Designing a nanobody against a sigma 54 modulation protein

The starting design is a nanobody that sits against a strand and a helix of its target, the sigma 54 modulation protein/S30EA ribosomal protein from Bacteriovoracales.

Target sequence, possibly one domain of the protein: MNYELSFHNVDHSSAFENYVAKKLKGISNDFRNVGHIQFVADKKGPEYVFSANVNGHKHQFHKKAKGDNVYQAASDVLVAFKNWYRDQKIAS

Starting nanobody: QLQLVESGGGLVQAGGSMRLSCAASGTIADLAMGWHRQAPGKQRELVAKIVELVTTYDDSVKGRFTISRDNTKNTVYLQMNSLKVEDTAVYYCAAFRKGSDRPDYWGQGTQVTVSS

This is the structural model for those sequences.
């Protein structure tokens, strides 16, 4: 399962790409098909904004946060996403 | 001395699809991998990049192109759908050392030509 990361008004950063990849590493081996997973890093004025969006048939998640830097904005969103993803039940 | 060799390019009609492959001479598991393209008279531009399972795309190809990797085969792929004449370019596979925003290794490129 791949995660799409988009940058809007924020320069691409290998450091940030690695940060997101590292934060998501613990759940990538669990192939829950929740649909397309999209993360967006943005800057609106002096603030960084990070959002996560899943628009699946039976699985929907939307969370946005702000911060003084892109890491601060992403931290809470990635935690919330991981918690949400973990709660998506796999049929046994 | 990682070597990257692209294949799969050629001539395709607009609206068609094509899949590029990039074979690496060694392990790519710990590397970020990308595809760049260079049209005649233009600078080489990043098209798609993959870091572990995190993918990024240039806006011009978003929704049409898909980057993927198979670390067991040391191979990176670019699936290109809904091709446009504007996608005509030499496509280069690239590898990034840890933390680098610029590629450290390049392939020799494969020509993709989209005709109307």

Residues are numbered sequentially along each chain, not by an antibody scheme. However reasonable they look, the structures and binding effects described here are computed, not measured.

The nanobody's CDR2 runs alongside the target strand, with L53 and T55 making backbone hydrogen bonds to target Y3, and T55 also to L5. Between them, binder V54 packs against target L5 and the helix residues V20 and A21. Binder K49 forms a salt bridge with target E17 and, like S100 and D101 of CDR3, hydrogen-bonds to target S14. Each variant is built on the best design so far, the incumbent, and compared with it.

1. K98L replaces a CDR3 lysine that has no lasting contact with the target. The variant is far less likely to bind, by the model, and no reliable pose emerges. Leucine removes a positive charge and adds a hydrophobic group, but the starting contacts do not explain why that matters.

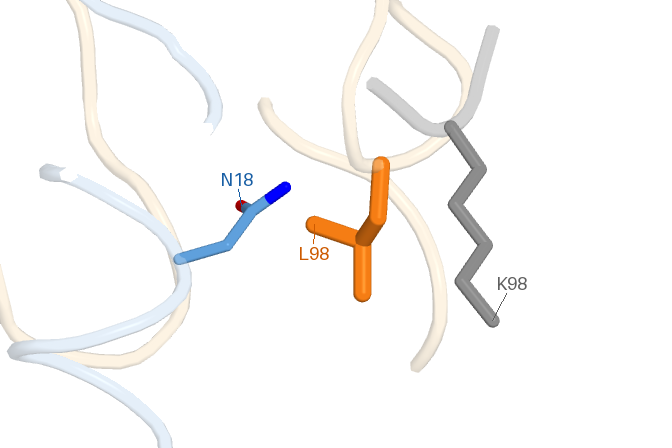
K98L near target N18, with the old side chain in gray, the new one in orange and the target in blue. The close-ups each come from a single predicted structure, whose polar contacts are dashed; the text counts only contacts that most of the models share.

2. D101E+R102I+D104A changes three charged CDR3 residues, of which only D101 steadily touches the target, through hydrogen bonds to S14. It comes out far behind in the prediction, with no dependable placement. Lengthening one acid while removing two charges may disturb the loop, though the effects cannot be separated here.

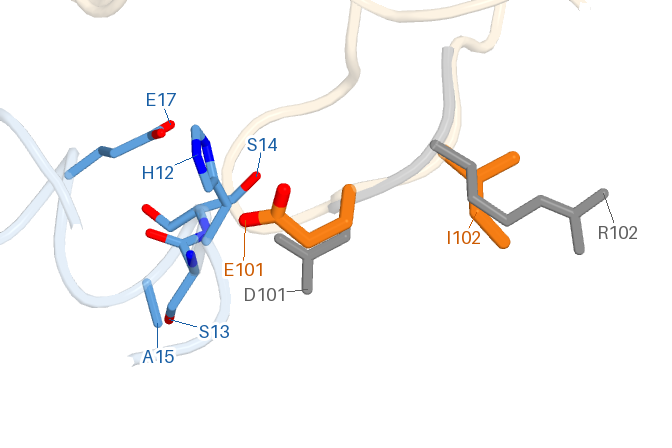
D101E and R102I, overlaid on the incumbent's pose, near target H12 to A15 and E17.

3. D101E alone keeps the charge that faces target S14 and lengthens the side chain by one methylene. This is predicted to destabilize the complex severely, leaving the pose uncertain. In the starting background, the reach of the acid appears to matter even when its charge is conserved.

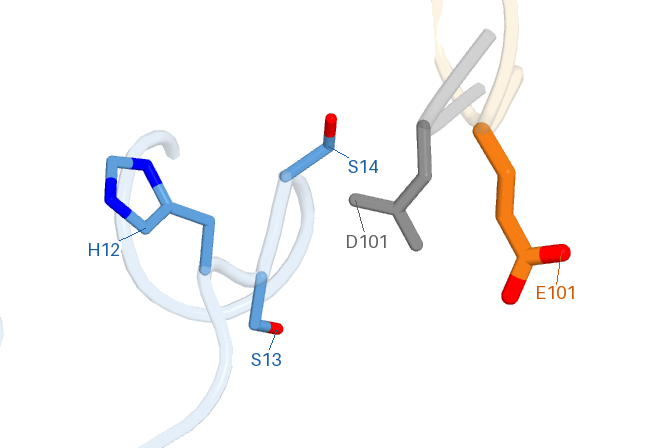
D101E, overlaid on the incumbent's pose, beside target H12, S13 and S14.

4. V51P+Y57L+S100N alters a valine resting on target E17 and N18, a tyrosine against target E4, and a serine whose backbone bonds to target S14. The variant falls far behind in the prediction and finds no settled position. Proline could distort the CDR2 backbone, but either of the other mutations may contribute.

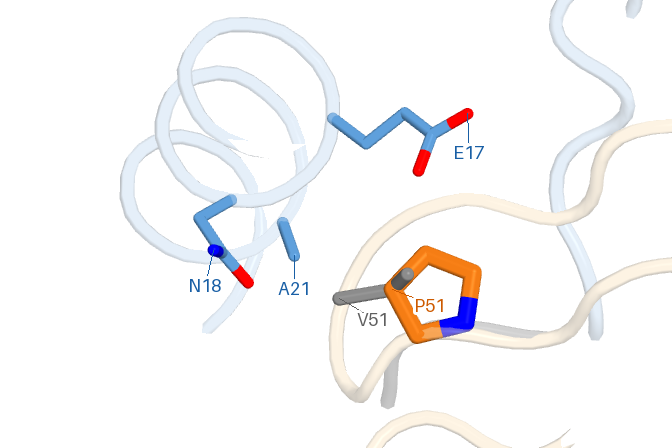
V51P, overlaid on the incumbent's pose, with target E17, N18 and A21.

5. I50H+V51A+T56M lies wholly in CDR2, where I50 grazes target N2, V51 meets target E17 and N18, and T56 lies against target L5 and F7. By the model, binding becomes much less likely. There is no trustworthy pose to inspect, so lost helix packing from the smaller alanine is only one possible cause.

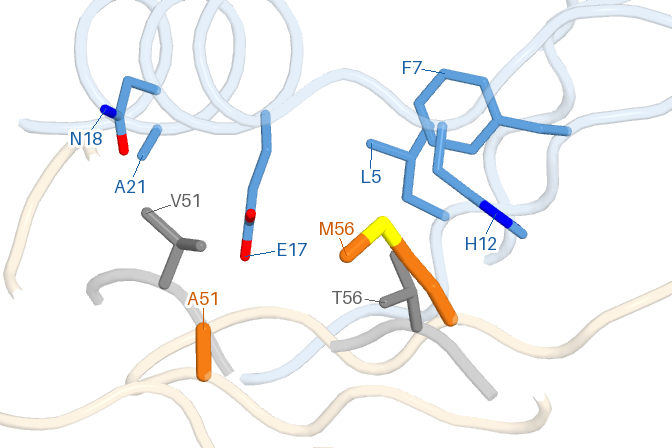
T56M and V51A among target L5, F7, E17, N18 and A21.

6. T55V+S100D+D101E changes the threonine that touches target N2 and pairs with the strand, along with both CDR3 partners of target S14. A large destabilization is predicted, and the nanobody has no well-defined placement. Adjacent acids at binder positions 100 and 101 might repel each other or target E17.

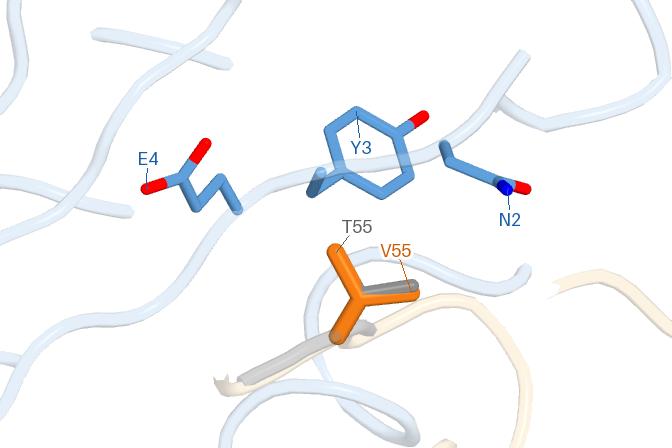
T55V, overlaid on the incumbent's pose, alongside target N2, Y3 and E4.

7. F96Y+D101E+D104A combines the longer acid opposite target S14 with mutations at two CDR3 positions that lack steady contacts. It comes out far behind in the prediction, without a convincing pose. D101E alone could account for this, as variant 3 suggests. The starting design remains the incumbent.

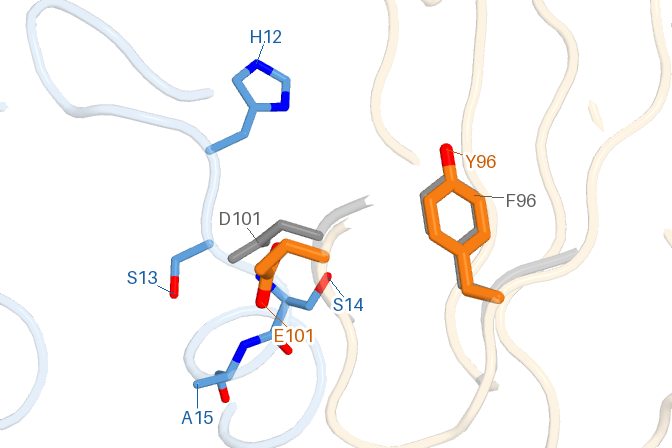
D101E and F96Y, overlaid on the incumbent's pose, near target H12 to A15.

8. E52Y+T55V+D101E replaces a glutamate lying on target A21, the strand-pairing threonine and the aspartate bonded to target S14. This variant is more likely to bind, by the model, and becomes the incumbent with all three mutations. Binder Y52 still lies on A21. V55 keeps the backbone pairing, loses threonine's additional hydrogen bond to target Y3 and adds packing against target E4. E101 retains the bonds to S14 and now packs against it too, while binder V54 gains contact with target Y3. An aromatic ring plausibly suits the nonpolar A21 better than an acid does, but E52Y is not tested alone, so the credit belongs to the combination.

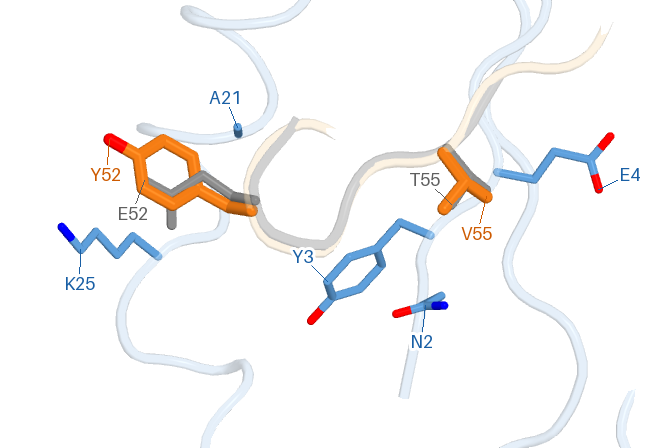
T55V and E52Y with target N2, Y3, E4, A21 and K25.

9. V51N+L53E+V55W alters three aliphatic CDR2 residues: V51 touches target N18, L53 lies on target Y3, and V55 meets target N2 and E4. The mutations are predicted to destabilize the complex greatly, and no clear binding mode remains. Two polar replacements and a bulky tryptophan may together spoil the close fit along the strand and helix.

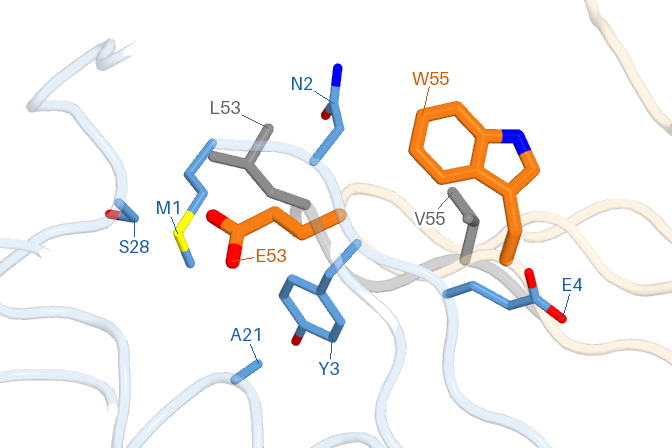
V55W and L53E near target M1 to E4, A21 and S28.

10. S100Y puts a large ring on the residue whose backbone bonds to target S14. The prediction places it far behind the incumbent, with its position on the target unresolved. Tyrosine could in principle make the same backbone bond, so crowding or a changed loop shape is the likelier problem.

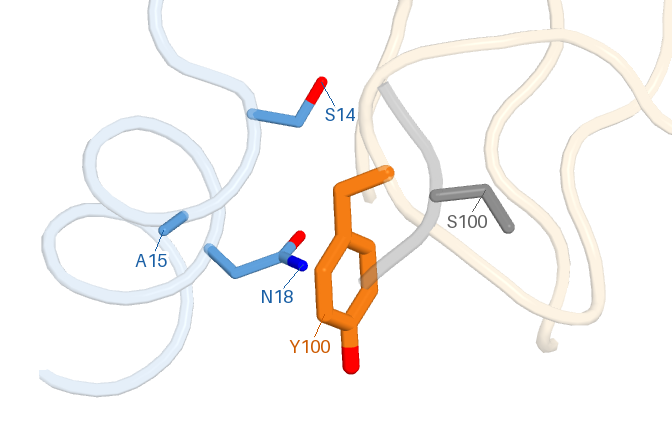
S100Y beside target S14, A15 and N18.

11. V54I+F96Y+E101D enlarges the valine nestled among target Y3, L5, V20 and A21, adds a hydroxyl to a ring without steady contacts, and shortens the acid at target S14. The result is less likely to bind, by the model. I54 keeps the same partners and Y96 stays unengaged, while D101 holds the hydrogen bonds but loses the packing on S14. Binder V51 gains contact with target E17, and binder K98 comes close to target K22. The lost packing and repulsion between the lysines could each contribute.

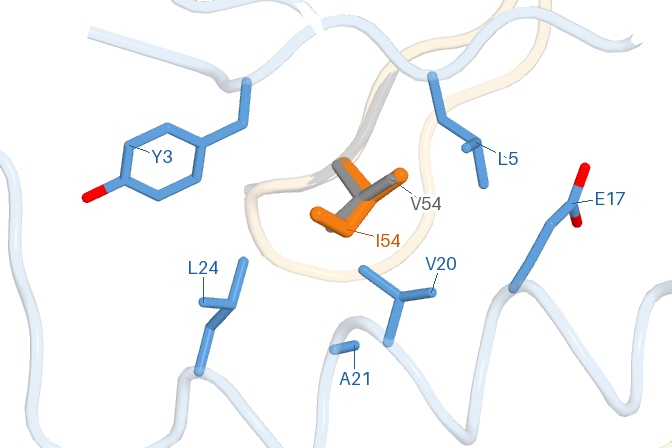
V54I among target Y3, L5, E17, V20, A21 and L24.

12. V55R places a long, positive side chain where valine packs against target N2 and E4. It comes out behind in the prediction. R55 preserves the backbone pairing and hydrogen-bonds to N2, but gives up the packing and forms no salt bridge with E4. Binder V54 also loses target V20. The new polar contact apparently does not repay the looser fit.

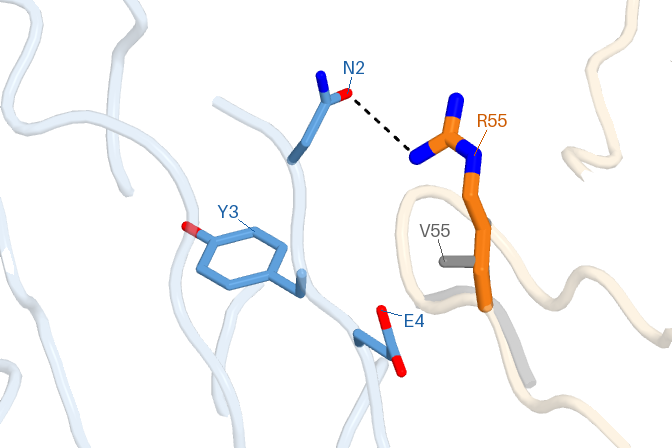
V55R alongside target N2, Y3 and E4.

13. K49D reverses the charge of the lysine that bonds to target S14 and forms the salt bridge with target E17. Predicted destabilization is large, and the variant cannot be placed with confidence. A short acid probably both forfeits the bridge and repels E17.

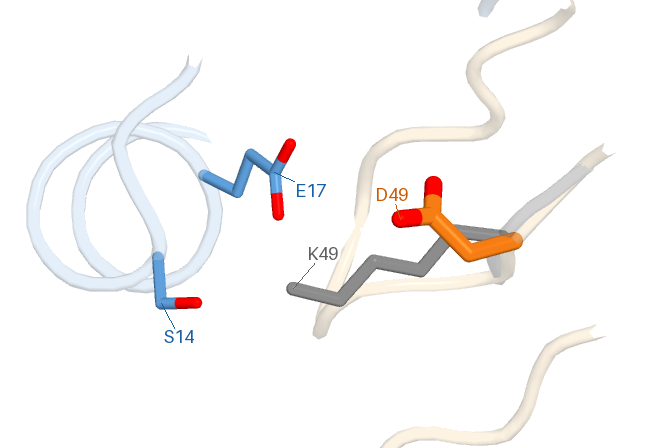
K49D, overlaid on the incumbent's pose, with target S14 and E17.

14. S100L swaps the serine whose backbone bonds to target S14 for a branched hydrophobic residue. By the model, this nanobody is much less likely to bind, and it has no reliable pose. Taken with S100Y, the result suggests that this part of CDR3 needs serine's small size or its hydroxyl.

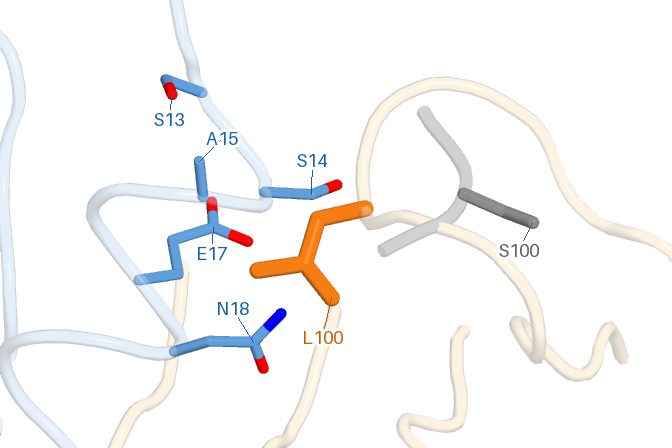
S100L, overlaid on the incumbent's pose, near target S13 to A15, E17 and N18.

15. K98L, now made on top of E52Y+T55V+D101E, replaces a lysine that still has no steady target contact. It is predicted to stabilize the complex and is carried into the new incumbent. L98 only brushes target N18, but binder T56 gains a hydrogen bond to target E17, and binder E101 gains packing against target S13. Removing a charge that can approach target K22 may help in this background. That cannot be the whole explanation, since the same mutation falls far behind in variant 1: its effect depends on the surrounding sequence.

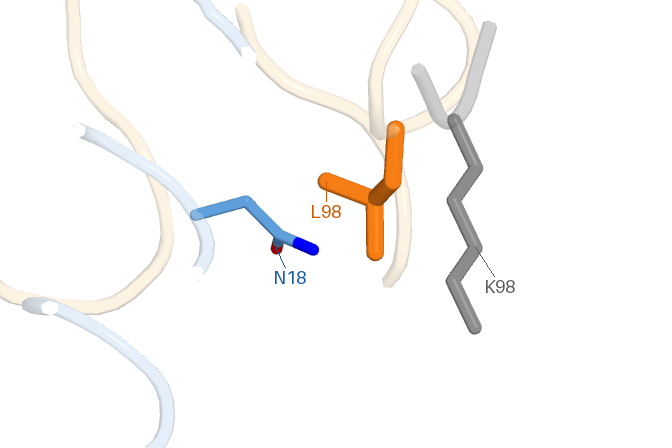
K98L next to target N18.

16. K49L+L53I+V55Y replaces the salt-bridge partner of target E17 and two strand-pairing residues, which between them touch target N2, Y3 and E4. The variant lands far behind in the prediction, with no settled arrangement. Leucine cannot form the salt bridge, a likely cost given variant 13, although the other two mutations may add to it.

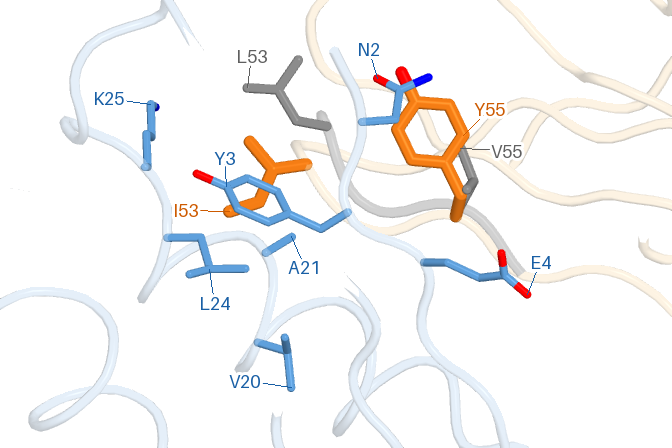
L53I and V55Y, overlaid on the incumbent's pose, with target N2 to E4, V20, A21, L24 and K25.

17. L53Y+V55L+S100R enlarges the leucine on target Y3, the valine on target N2 and E4, and the serine bonded to target S14. Binding is far less likely, by the model, and the incumbent stays. All three positions keep their backbone hydrogen bonds, and Y53 even reaches target M1 and S28. However, L55 loses target E4 and binder V54 loses target Y3. The added bulk may loosen the central packing, and arginine may be unwelcome at position 100, like the other large residues tried there.

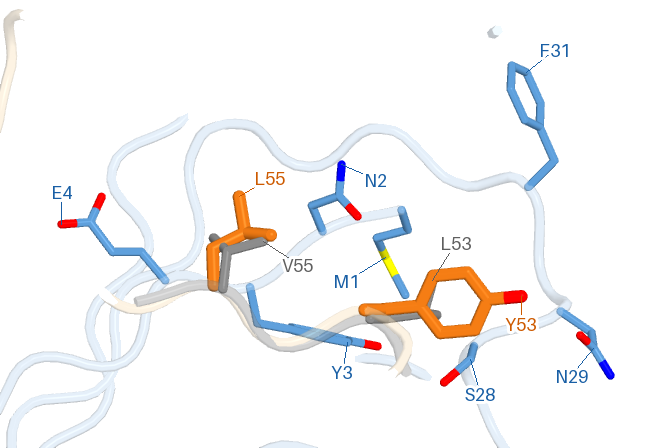
L53Y and V55L near target M1 to E4, S28, N29 and F31.

The best design overall is variant 15, which carries E52Y+T55V+K98L+D101E. It comes out far ahead of the starting design in the prediction, and its interface is modelled with moderate confidence.

Final nanobody: QLQLVESGGGLVQAGGSMRLSCAASGTIADLAMGWHRQAPGKQRELVAKIVYLVVTYDDSVKGRFTISRDNTKNTVYLQMNSLKVEDTAVYYCAAFRLGSERPDYWGQGTQVTVSS

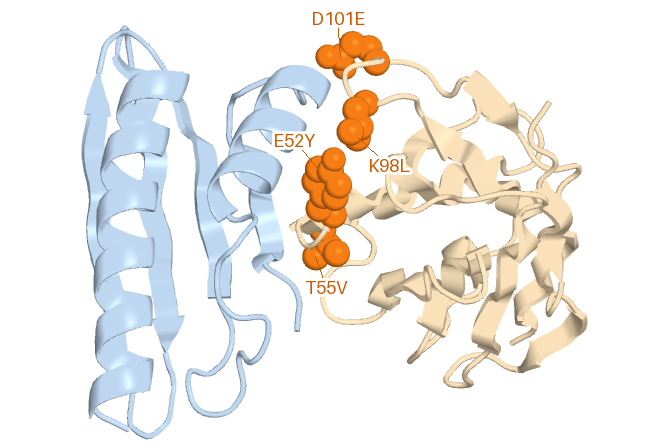
The whole final complex, with the target in pale blue, the binder in pale orange and the side chains that differ from the start as orange spheres.

Against this target, the predictions favor a CDR2 that pairs with the strand at Y3 and L5 through the backbones of binder positions 53 and 55. Modest aliphatic side chains suit this stretch: leucine at 53, valine at 54 to span strand and helix, and valine at 55 against target N2 and E4. Every variant with a larger residue at 54 or 55 falls behind, though only V55R is tested alone. Binder V51 and Y52 cover target A21, while binder T56, Y57 and K62 add contacts with target L5 and E17, E4, and S6 respectively.

Around target S14 and E17, the predictions favor a positive lysine at binder position 49, a small serine at 100 and an acid at 101. They argue against reversing the charge at 49 or adding bulk at 100. Glutamate at 101 is favored in company with Y52 and V55, and leucine at 98 once all three are present. Either alone is predicted to destabilize the starting complex badly, so the four mutations are best kept as a set.